# Side-chain changes in a helical minibinder against a Bacteroidota VOC domain-containing protein

The target was a VOC domain-containing protein from Bacteroidota, and the binder was an 89-residue minibinder.

Target sequence: MNTKFEAGINIAIKVPKSKYEKTVAFYRDILKLEVEEKPIANPTVSKTHKVKFGNNIIWLDCVDNYTHSETWLQLTVPDVEAATDHLRLNGVETCDELEELPKNMHWIQDPAGTVFNLQKREIKQSE

Starting binder sequence: GRSREEILKLFEEIMDILEGMDPLEAYYTIMSYMRILEENNFSPEELREFIEIIREAIREVEEEPKNYRNEVIIEALEKLLRKAEELLR

Folding the sequences together gives this model.
């Protein structure tokens, strides 16, 4: 069973509401990256923008109760259940209460509090 | 906001809109449709039309290969269906 962790492409920056519009403008108008507002569907994020960032995607998430920005990252694994079992054996619990997720997808944190989305890595079937 | 015709078209095009999305992005996109249902006061006839569209979307995904992305999409569509059914009651 393979529990090799690899980076996902998604990076979320949780941006305090007071700084949100200037932060979006930094990416869109100063850096001139491709920025698109996307629909929002969770209670903790009031607005989001998708930023094309090389091989990655940055999500600029507007959060009302934050005083400083946080960066949340993404990990992929071949088997999410096996990965969560491995993590639990090493003292890392999921923290899915941070934001709503579908089943078989999790939030985890490193010891410093950096949040990672944990998803299944897509199978290379017909590439 | 949006007219009833625009909302209906948005629901009819849901599978096209989801094309190429990461599983989490697809999940939150479908959840945004739930907000459309919650924020509007649709008639029972309109809700039945949305329900049928959502059921057809579920059938389409179920005909595709079973994989993680499609499982996430089905889960989200089922939540959307349940919301529409709740509003119909």
């Amino acid at each position: 069973m393979n529990t090799k962790f690899e980076a996902g492409i998604n990076i979320a920056i949780k941006v305090p509401k007071s700084k949100y519009e200037k932060t979006v403008a930094f990416y869109r108008d100063i850096l001139k990256l491709e920025v698109e507002e996307k629909p929002i569907a969770n209670p903790t994020v009031s607005k989001t923008h998708k930023v094309k960032f090389g091989n990655n995607i940055i999500w600029l998430d507007c959060v009302d109760n934050y005083t400083h920005s946080e960066t949340w990252l993404q990990l992929t694994v071949p088997d999410v259940e096996a990965a969560t079992d491995h993590l639990r054996l090493n003292g890392v619990e999921t923290c899915d209460e941070l934001e709503e997720l579908p089943k078989n997808m999790h939030w985890i944190q490193d010891p410093a509090g950096t949040v990672f989305n944990l998803q299944k890595r897509e199978i290379k079937q017909s590439e | 906001g949006r007219s009833r015709e625009e909302i209906l078209k948005l629901f009819e095009e849901i599978m096209d809109i989801l094309e190429g999305m990461d599983p989490l992005e697809a999940y939150y996109t479908i959840m945004s449709y739930m907000r459309i249902l919650e924020e509007n006061n649709f008639s029972p006839e309109e809700l039945r039309e949305f329900i049928e569209i959502i059921r057809e979307a579920i059938r389409e995904v179920e005909e595709e290969p079973k994989n993680y992305r499609n499982e996430v999409i089905i889960e989200a569509l089922e939540k959307l269906l349940r919301k529409a059914e709740e509003l119909l009651r």

Every structure and every binding outcome described here was computed; none was measured in an experiment.

## The first turn of helix 2 and the face of helix 4

Trial 1 made two changes to the starting design, the first baseline: P23R, at the start of the binder's helix 2, and K79A, on helix 4. P23 had rested against the target's Q119, and K79 had formed a salt bridge with the target's E100. Here is what the pair was predicted to do to this binder: it lowered affinity by a large margin, and the baseline stayed in place. The model could not settle on a placement for the variant, so no new contacts can be read. The loss may reflect the bulk and charge of arginine, the missing lysine charge, or both.

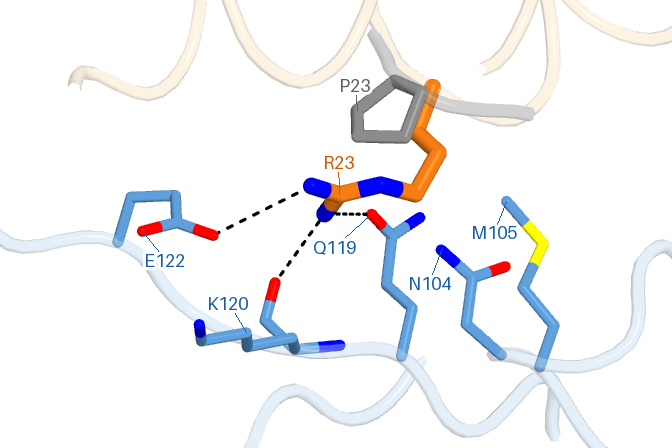
Close-up of P23R, with the old side chain in gray, the new one in orange and the target's N104, M105, Q119, K120 and E122 in blue. Only one of the repeated predictions is pictured each time, with dashes for its possible hydrogen bonds; the text counts only contacts that most of the models share.

Trial 2 changed D22Y, in the loop before helix 2, and L24Y, just inside the helix. D22 had hydrogen-bonded to the target's N10 and Q119, while L24 had lain against M105 and N117. Engagement of the target by the double variant was predicted to wane severely, and the baseline was kept. Y22 now sat against I9 and I57, and Y24 hydrogen-bonded to E99 and covered W107. P23 also lost its contact with Q119. A likely reason is that two bulky rings displaced a small acid and a compact nonpolar side chain, though the trial cannot separate them.

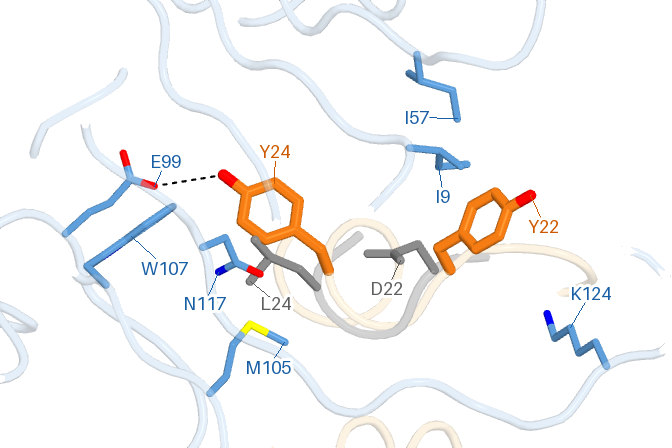
Close-up of D22Y and L24Y with the target's I9, I57, E99, M105, W107, N117 and K124.

Trial 3 made one change, Y68Q, on helix 4. The side chain of Y68 had hydrogen-bonded to the backbone of the target's N104 and had covered N104, M105, Q119 and K120. For Y68Q, the model expected binding to fall, by a clear but not extreme amount, so the variant was not carried forward. Q68 kept the hydrogen bond to N104 and its contacts with M105 and K120, and its own backbone bonded to E122. It no longer covered N104 or Q119, probably because glutamine lacks the broad aromatic ring.

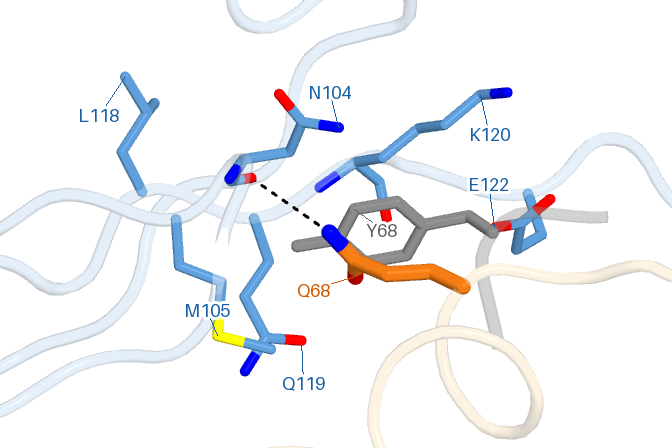
Close-up of Y68Q with the target's N104, M105, L118, Q119, K120 and E122.

Trial 4 paired V72H with E75P, also on helix 4. V72 had lain against the target's P102. E75 had touched P102 and K103, and its side chain had hydrogen-bonded to the backbone of K103. The predicted effect of the pair on this binder was a large loss of affinity, and the baseline did not move. The variant had no reliable modelled placement, so its contacts are unknown. One plausible contributor is the loss of E75's negative charge beside the positive K103.

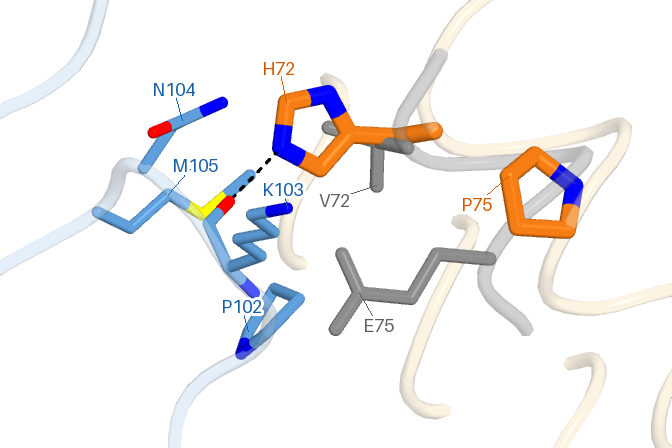
Close-up of V72H and E75P with the target's P102, K103, N104 and M105.

## Two tyrosines, a lysine and helix 1

Trial 5 changed neighboring tyrosines on helix 2: Y27E and Y28I. Y27 had hydrogen-bonded to the target's E100 and had covered L101 and P102, while the side chain of Y28 had bonded to the backbone of E100. Engagement by the Y27E/Y28I variant waned greatly in the prediction, and the baseline was retained. Again the model gave no dependable view of the new contacts. Y27E would place a negative charge near E99 and E100, which likely repelled it, but the share owed to Y28I is unknown.

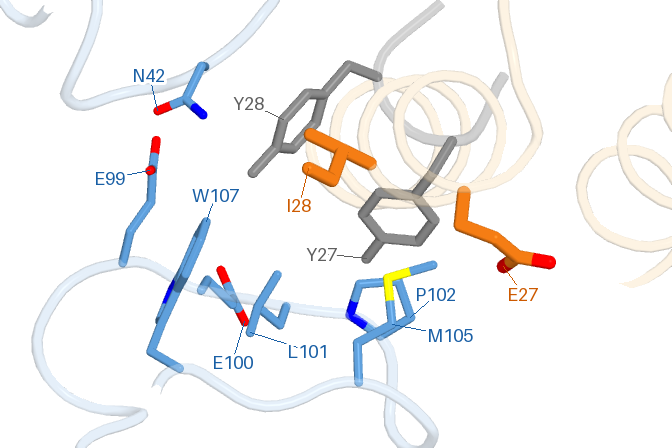
Close-up of Y27E and Y28I with the target's N42, E99, E100, L101, P102, M105 and W107.

Trial 6 tested K79P alone, at the helix 4 position whose lysine had paired with the target's E100. For K79P, the model expected binding to hold at about the same level, and the baseline was left unchanged. P79 made no lasting contact with the target. The salt bridge therefore seems to have contributed little to predicted binding, perhaps because it was a single charged contact.

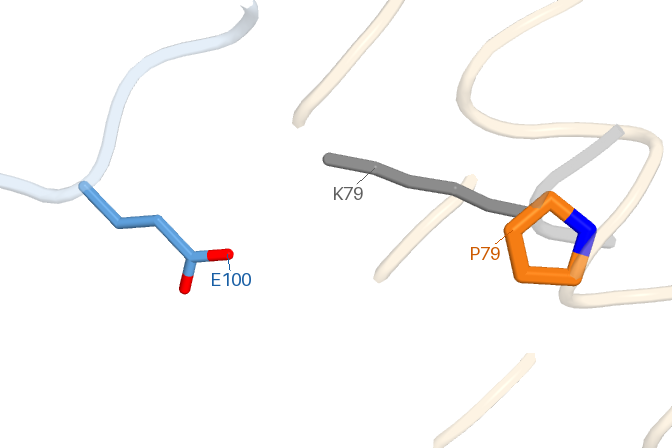
Close-up of K79P with the target's E100.

Trial 7 changed I17L on helix 1, where I17 had made no lasting contact with the target. The predicted effect on this binder was a plain rise in affinity, and I17L became part of the new baseline. L17 only grazed the target's P39. Elsewhere, L24 reached L101, and Y28 and S32 reached I40. Leucine is the same size as isoleucine but branches differently, so a small shift in how the binder sat may explain the gain; the contact at position 17 alone does not.

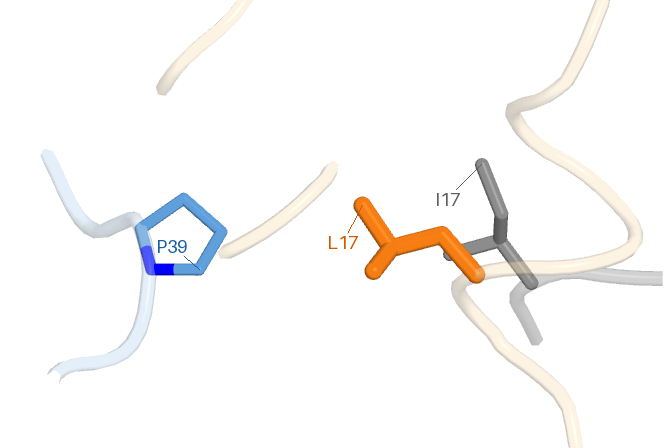
Close-up of I17L with the target's P39.

## The middle of helix 2 against the target's loops

Trial 8 combined Y27V and M31L in helix 2 of the new baseline. Y27 had bonded to the target's E100 and had covered E100, L101 and P102; M31 had only brushed A41. Engagement by this variant was predicted to wane, to a plain degree, and the baseline was kept. V27 retained P102 alone, while L31 touched A41 as lightly as before. L24 gained contacts with N117 and Q119 but lost L101 and W107, and D22 lost its bond to Q74. Valine's smaller size and lack of a hydroxyl probably mattered, although M31L was present too.

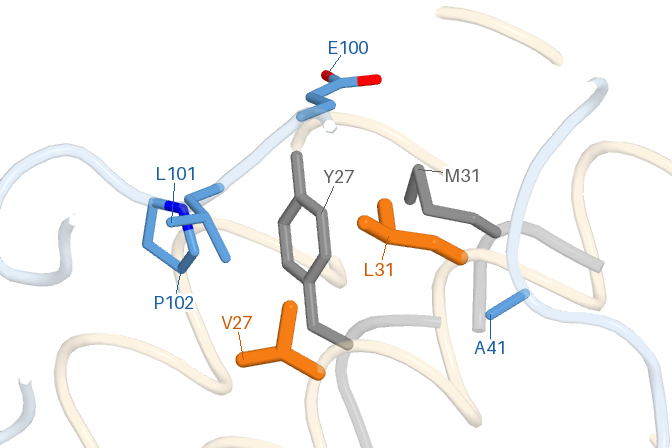
Close-up of Y27V and M31L with the target's A41, E100, L101 and P102.

Trial 9 joined R35D, on helix 2, to E75D, on helix 4. R35 had rested against the target's A41, and E75 had held P102 and K103. For the pair, the model expected binding to fall, again plainly, and neither change was adopted. D75 kept all of E75's contacts, whereas D35 made only light contact with I40 and A41. D22 also lost its bonds to Q74 and Q119, and L24 lost L101. The reversed charge at position 35 is the likelier cause, but it was not tested alone.

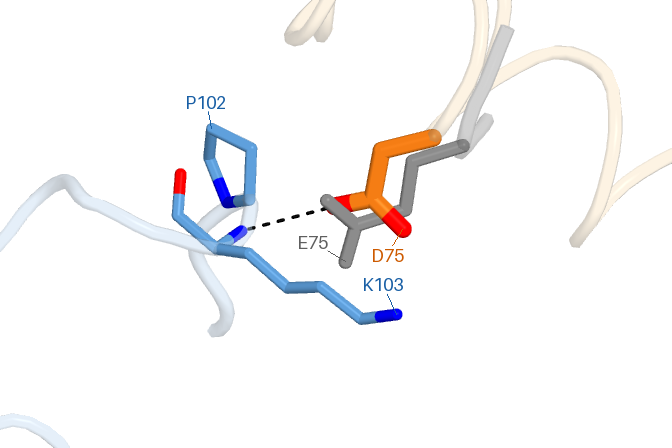
Close-up of E75D with the target's P102 and K103.

## The proline beside the target's Q119

Trial 10 returned to the start of helix 2 with P23H alone. P23 still lay against the target's Q119. The predicted result for this binder was lower affinity, by a plain margin, so P23 remained in the baseline. H23 touched Q119 just as proline had, and the contacts do not explain the loss.

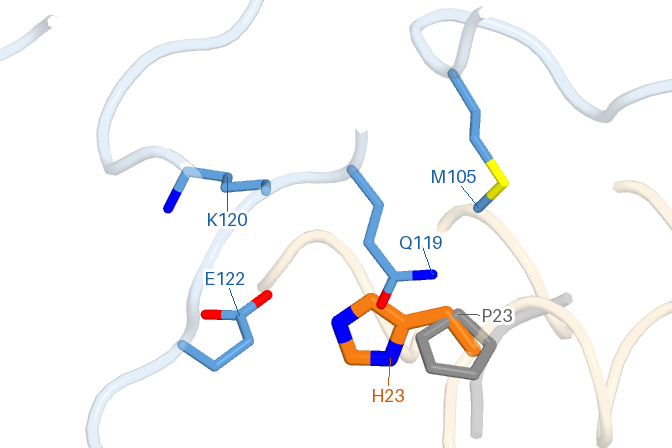
Close-up of P23H with the target's M105, Q119, K120 and E122.

Trial 11 placed glutamine at the same position, P23Q, again replacing the contact with the target's Q119. Engagement by the P23Q variant was predicted to wane, also plainly, and the baseline stood. Yet Q23 gained local contacts: it touched M105 and Q119, and its side chain bonded to Q119 and to the backbone of K120. E25 also formed a salt bridge with K38. Against this, D22 lost its bonds to Q74 and Q119, and L24 lost L101. The new polar contacts probably did not repay those losses.

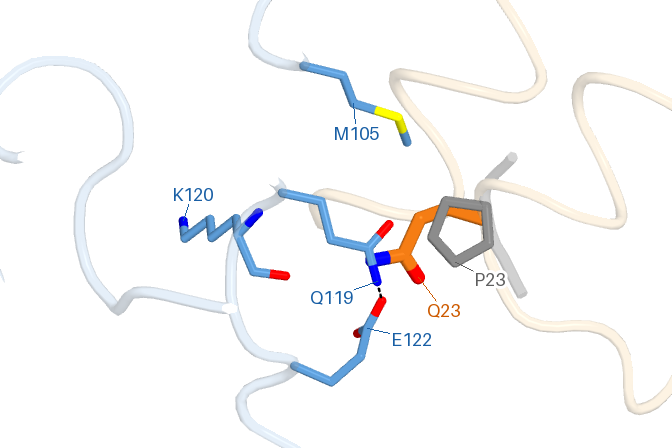
Close-up of P23Q with the target's M105, Q119, K120 and E122.

## Helix 2 and helix 4 revisited

Trial 12 paired S32L, on helix 2, with Y68N, on helix 4. S32 had lain against the target's P39, I40 and A41. Y68 had covered N104, M105, Q119 and K120, with a side-chain bond to the backbone of N104 and a backbone bond to E122. For this pair, the model expected binding to fall far, and the baseline was unchanged. L32 kept P39 and A41; N68 kept only K120 and the backbone bond to E122. D22 lost all three of its hydrogen bonds. Loss of the large tyrosine ring likely contributed, but S32L cannot be excluded.

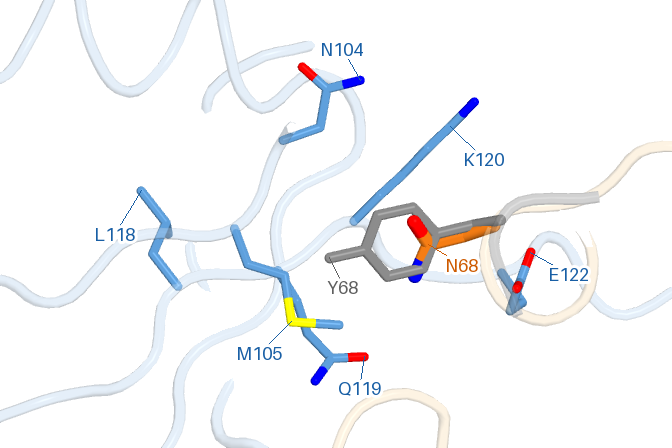
Close-up of Y68N with the target's N104, M105, L118, Q119, K120 and E122.

Trial 13 changed D22N and Y28L. D22 had bonded to the target's N10, Q74 and Q119. Y28 had touched I40 and bonded to E99 and to the backbone of E100. Together, the changes were predicted to lower this binder's affinity, by a plain amount, and the baseline was kept. N22 held N10 and touched I9, but lost Q74 and Q119. L28 kept only I40, as expected of a side chain that cannot hydrogen-bond. The two effects remain unseparated.

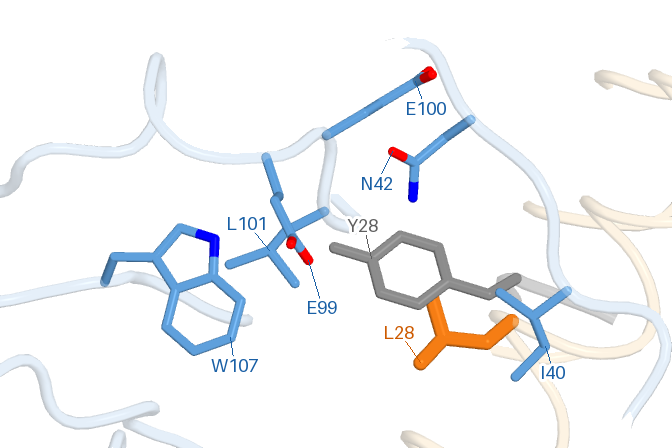
Close-up of Y28L with the target's I40, N42, E99, E100, L101 and W107.

Trial 14 made the single change R35K, where R35 had rested against the target's A41. Engagement by the R35K variant persisted almost unchanged in the prediction, so the baseline kept its arginine. K35 made the same contact, and the shared positive charge probably explains why the swap was tolerated.

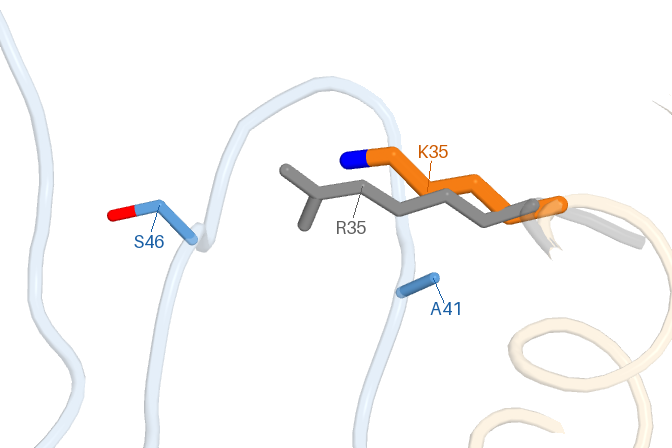
Close-up of R35K with the target's A41 and S46.

Trial 15 joined Y28F to E75K. Y28 had held the target's I40, E99 and E100, and E75 had held P102 and K103. For the pair, the model expected binding to fall by a large margin, and neither change was carried forward. F28 moved to N42 and W107 without the former hydrogen bonds, and K75 found no lasting contact. Y27 also lost its bond to E100. Placing a positive charge near K103 was probably unfavorable, though Y28F may share the blame.

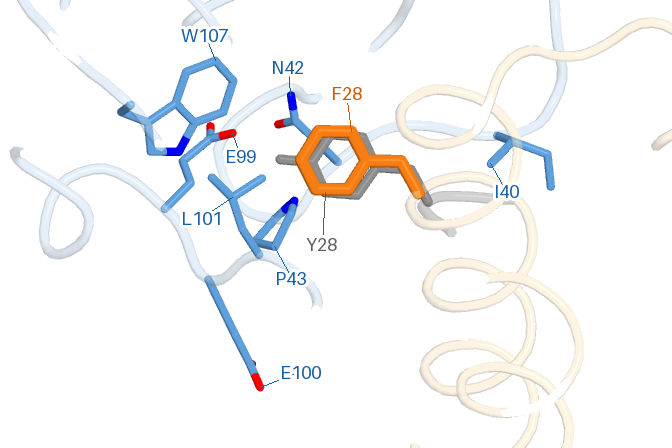
Close-up of Y28F with the target's I40, N42, P43, E99, E100, L101 and W107.

Trial 16 combined S32G, on helix 2, with N67S, in the loop before helix 4. S32 had lain against the target's P39, I40 and A41, while N67 had only skimmed E122. The pair was predicted to raise this binder's affinity, by a plain margin, and both changes entered the baseline. G32 made light contact with I40, A41 and P43, and S67 still skimmed E122. On the binder's first segment, R2 bonded to the backbone of P39, L10 reached I40 and L17 lay against P39. Some contacts of L24, E25 and Y28 were lost. The smaller glycine may have given helix 1 more room to approach, but N67S was not tested separately.

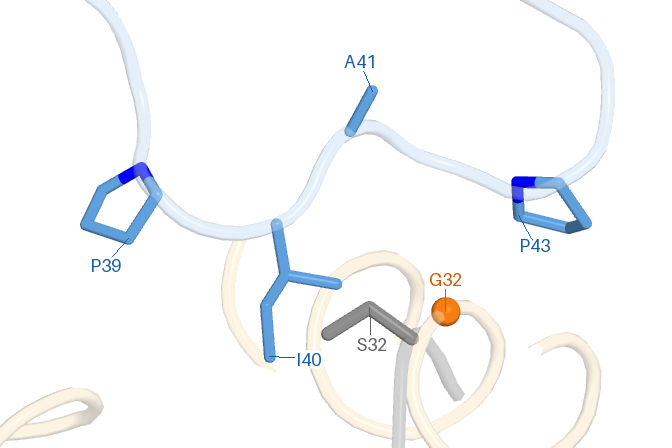
Close-up of S32G with the target's P39, I40, A41 and P43.

## The resulting complex

The best design overall carried I17L, S32G and N67S, and its predicted binding was far stronger than that of the starting design.

Final binder sequence: GRSREEILKLFEEIMDLLEGMDPLEAYYTIMGYMRILEENNFSPEELREFIEIIREAIREVEEEPKSYRNEVIIEALEKLLRKAEELLR

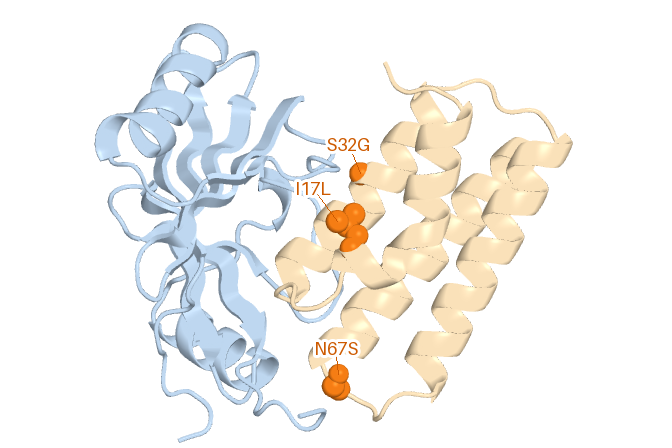
The whole final complex, with the target in pale blue, the binder in pale orange and the side chains that differ from the start as orange spheres.

## What this target wants from a binder

The predictions favored an aromatic, hydrogen-bonding residue at Y68, facing the target's N104, M105, Q119 and K120. Glutamine alone weakened predicted binding, and asparagine did so in a pair. Tyrosines were also favored at positions 27 and 28, beside E99, E100, L101 and P102, although every replacement there was tested with another change.

P23 should stay: histidine and glutamine each cost predicted affinity alone, and arginine did so in a pair. Beside it, an acid at D22 and a nonpolar leucine at L24 suited the target's polar N10, Q74 and Q119 and the neighboring M105, W107 and N117, but that evidence also came from paired changes.

Near P39 and I40, the predictions favored leucine at position 17 and, less certainly, a small residue at position 32. Position 35 accepted either positive side chain, and aspartate there was part of a weaker pair. An acid at position 75 suited K103; proline and lysine both appeared in much weaker pairs. K79 was the most dispensable contact, since proline replaced it at little predicted cost.

The changes to avoid are those that shrink Y68, replace P23 or, more tentatively, reverse the charge at positions 35 and 75. Added contacts were not enough by themselves, as P23Q showed.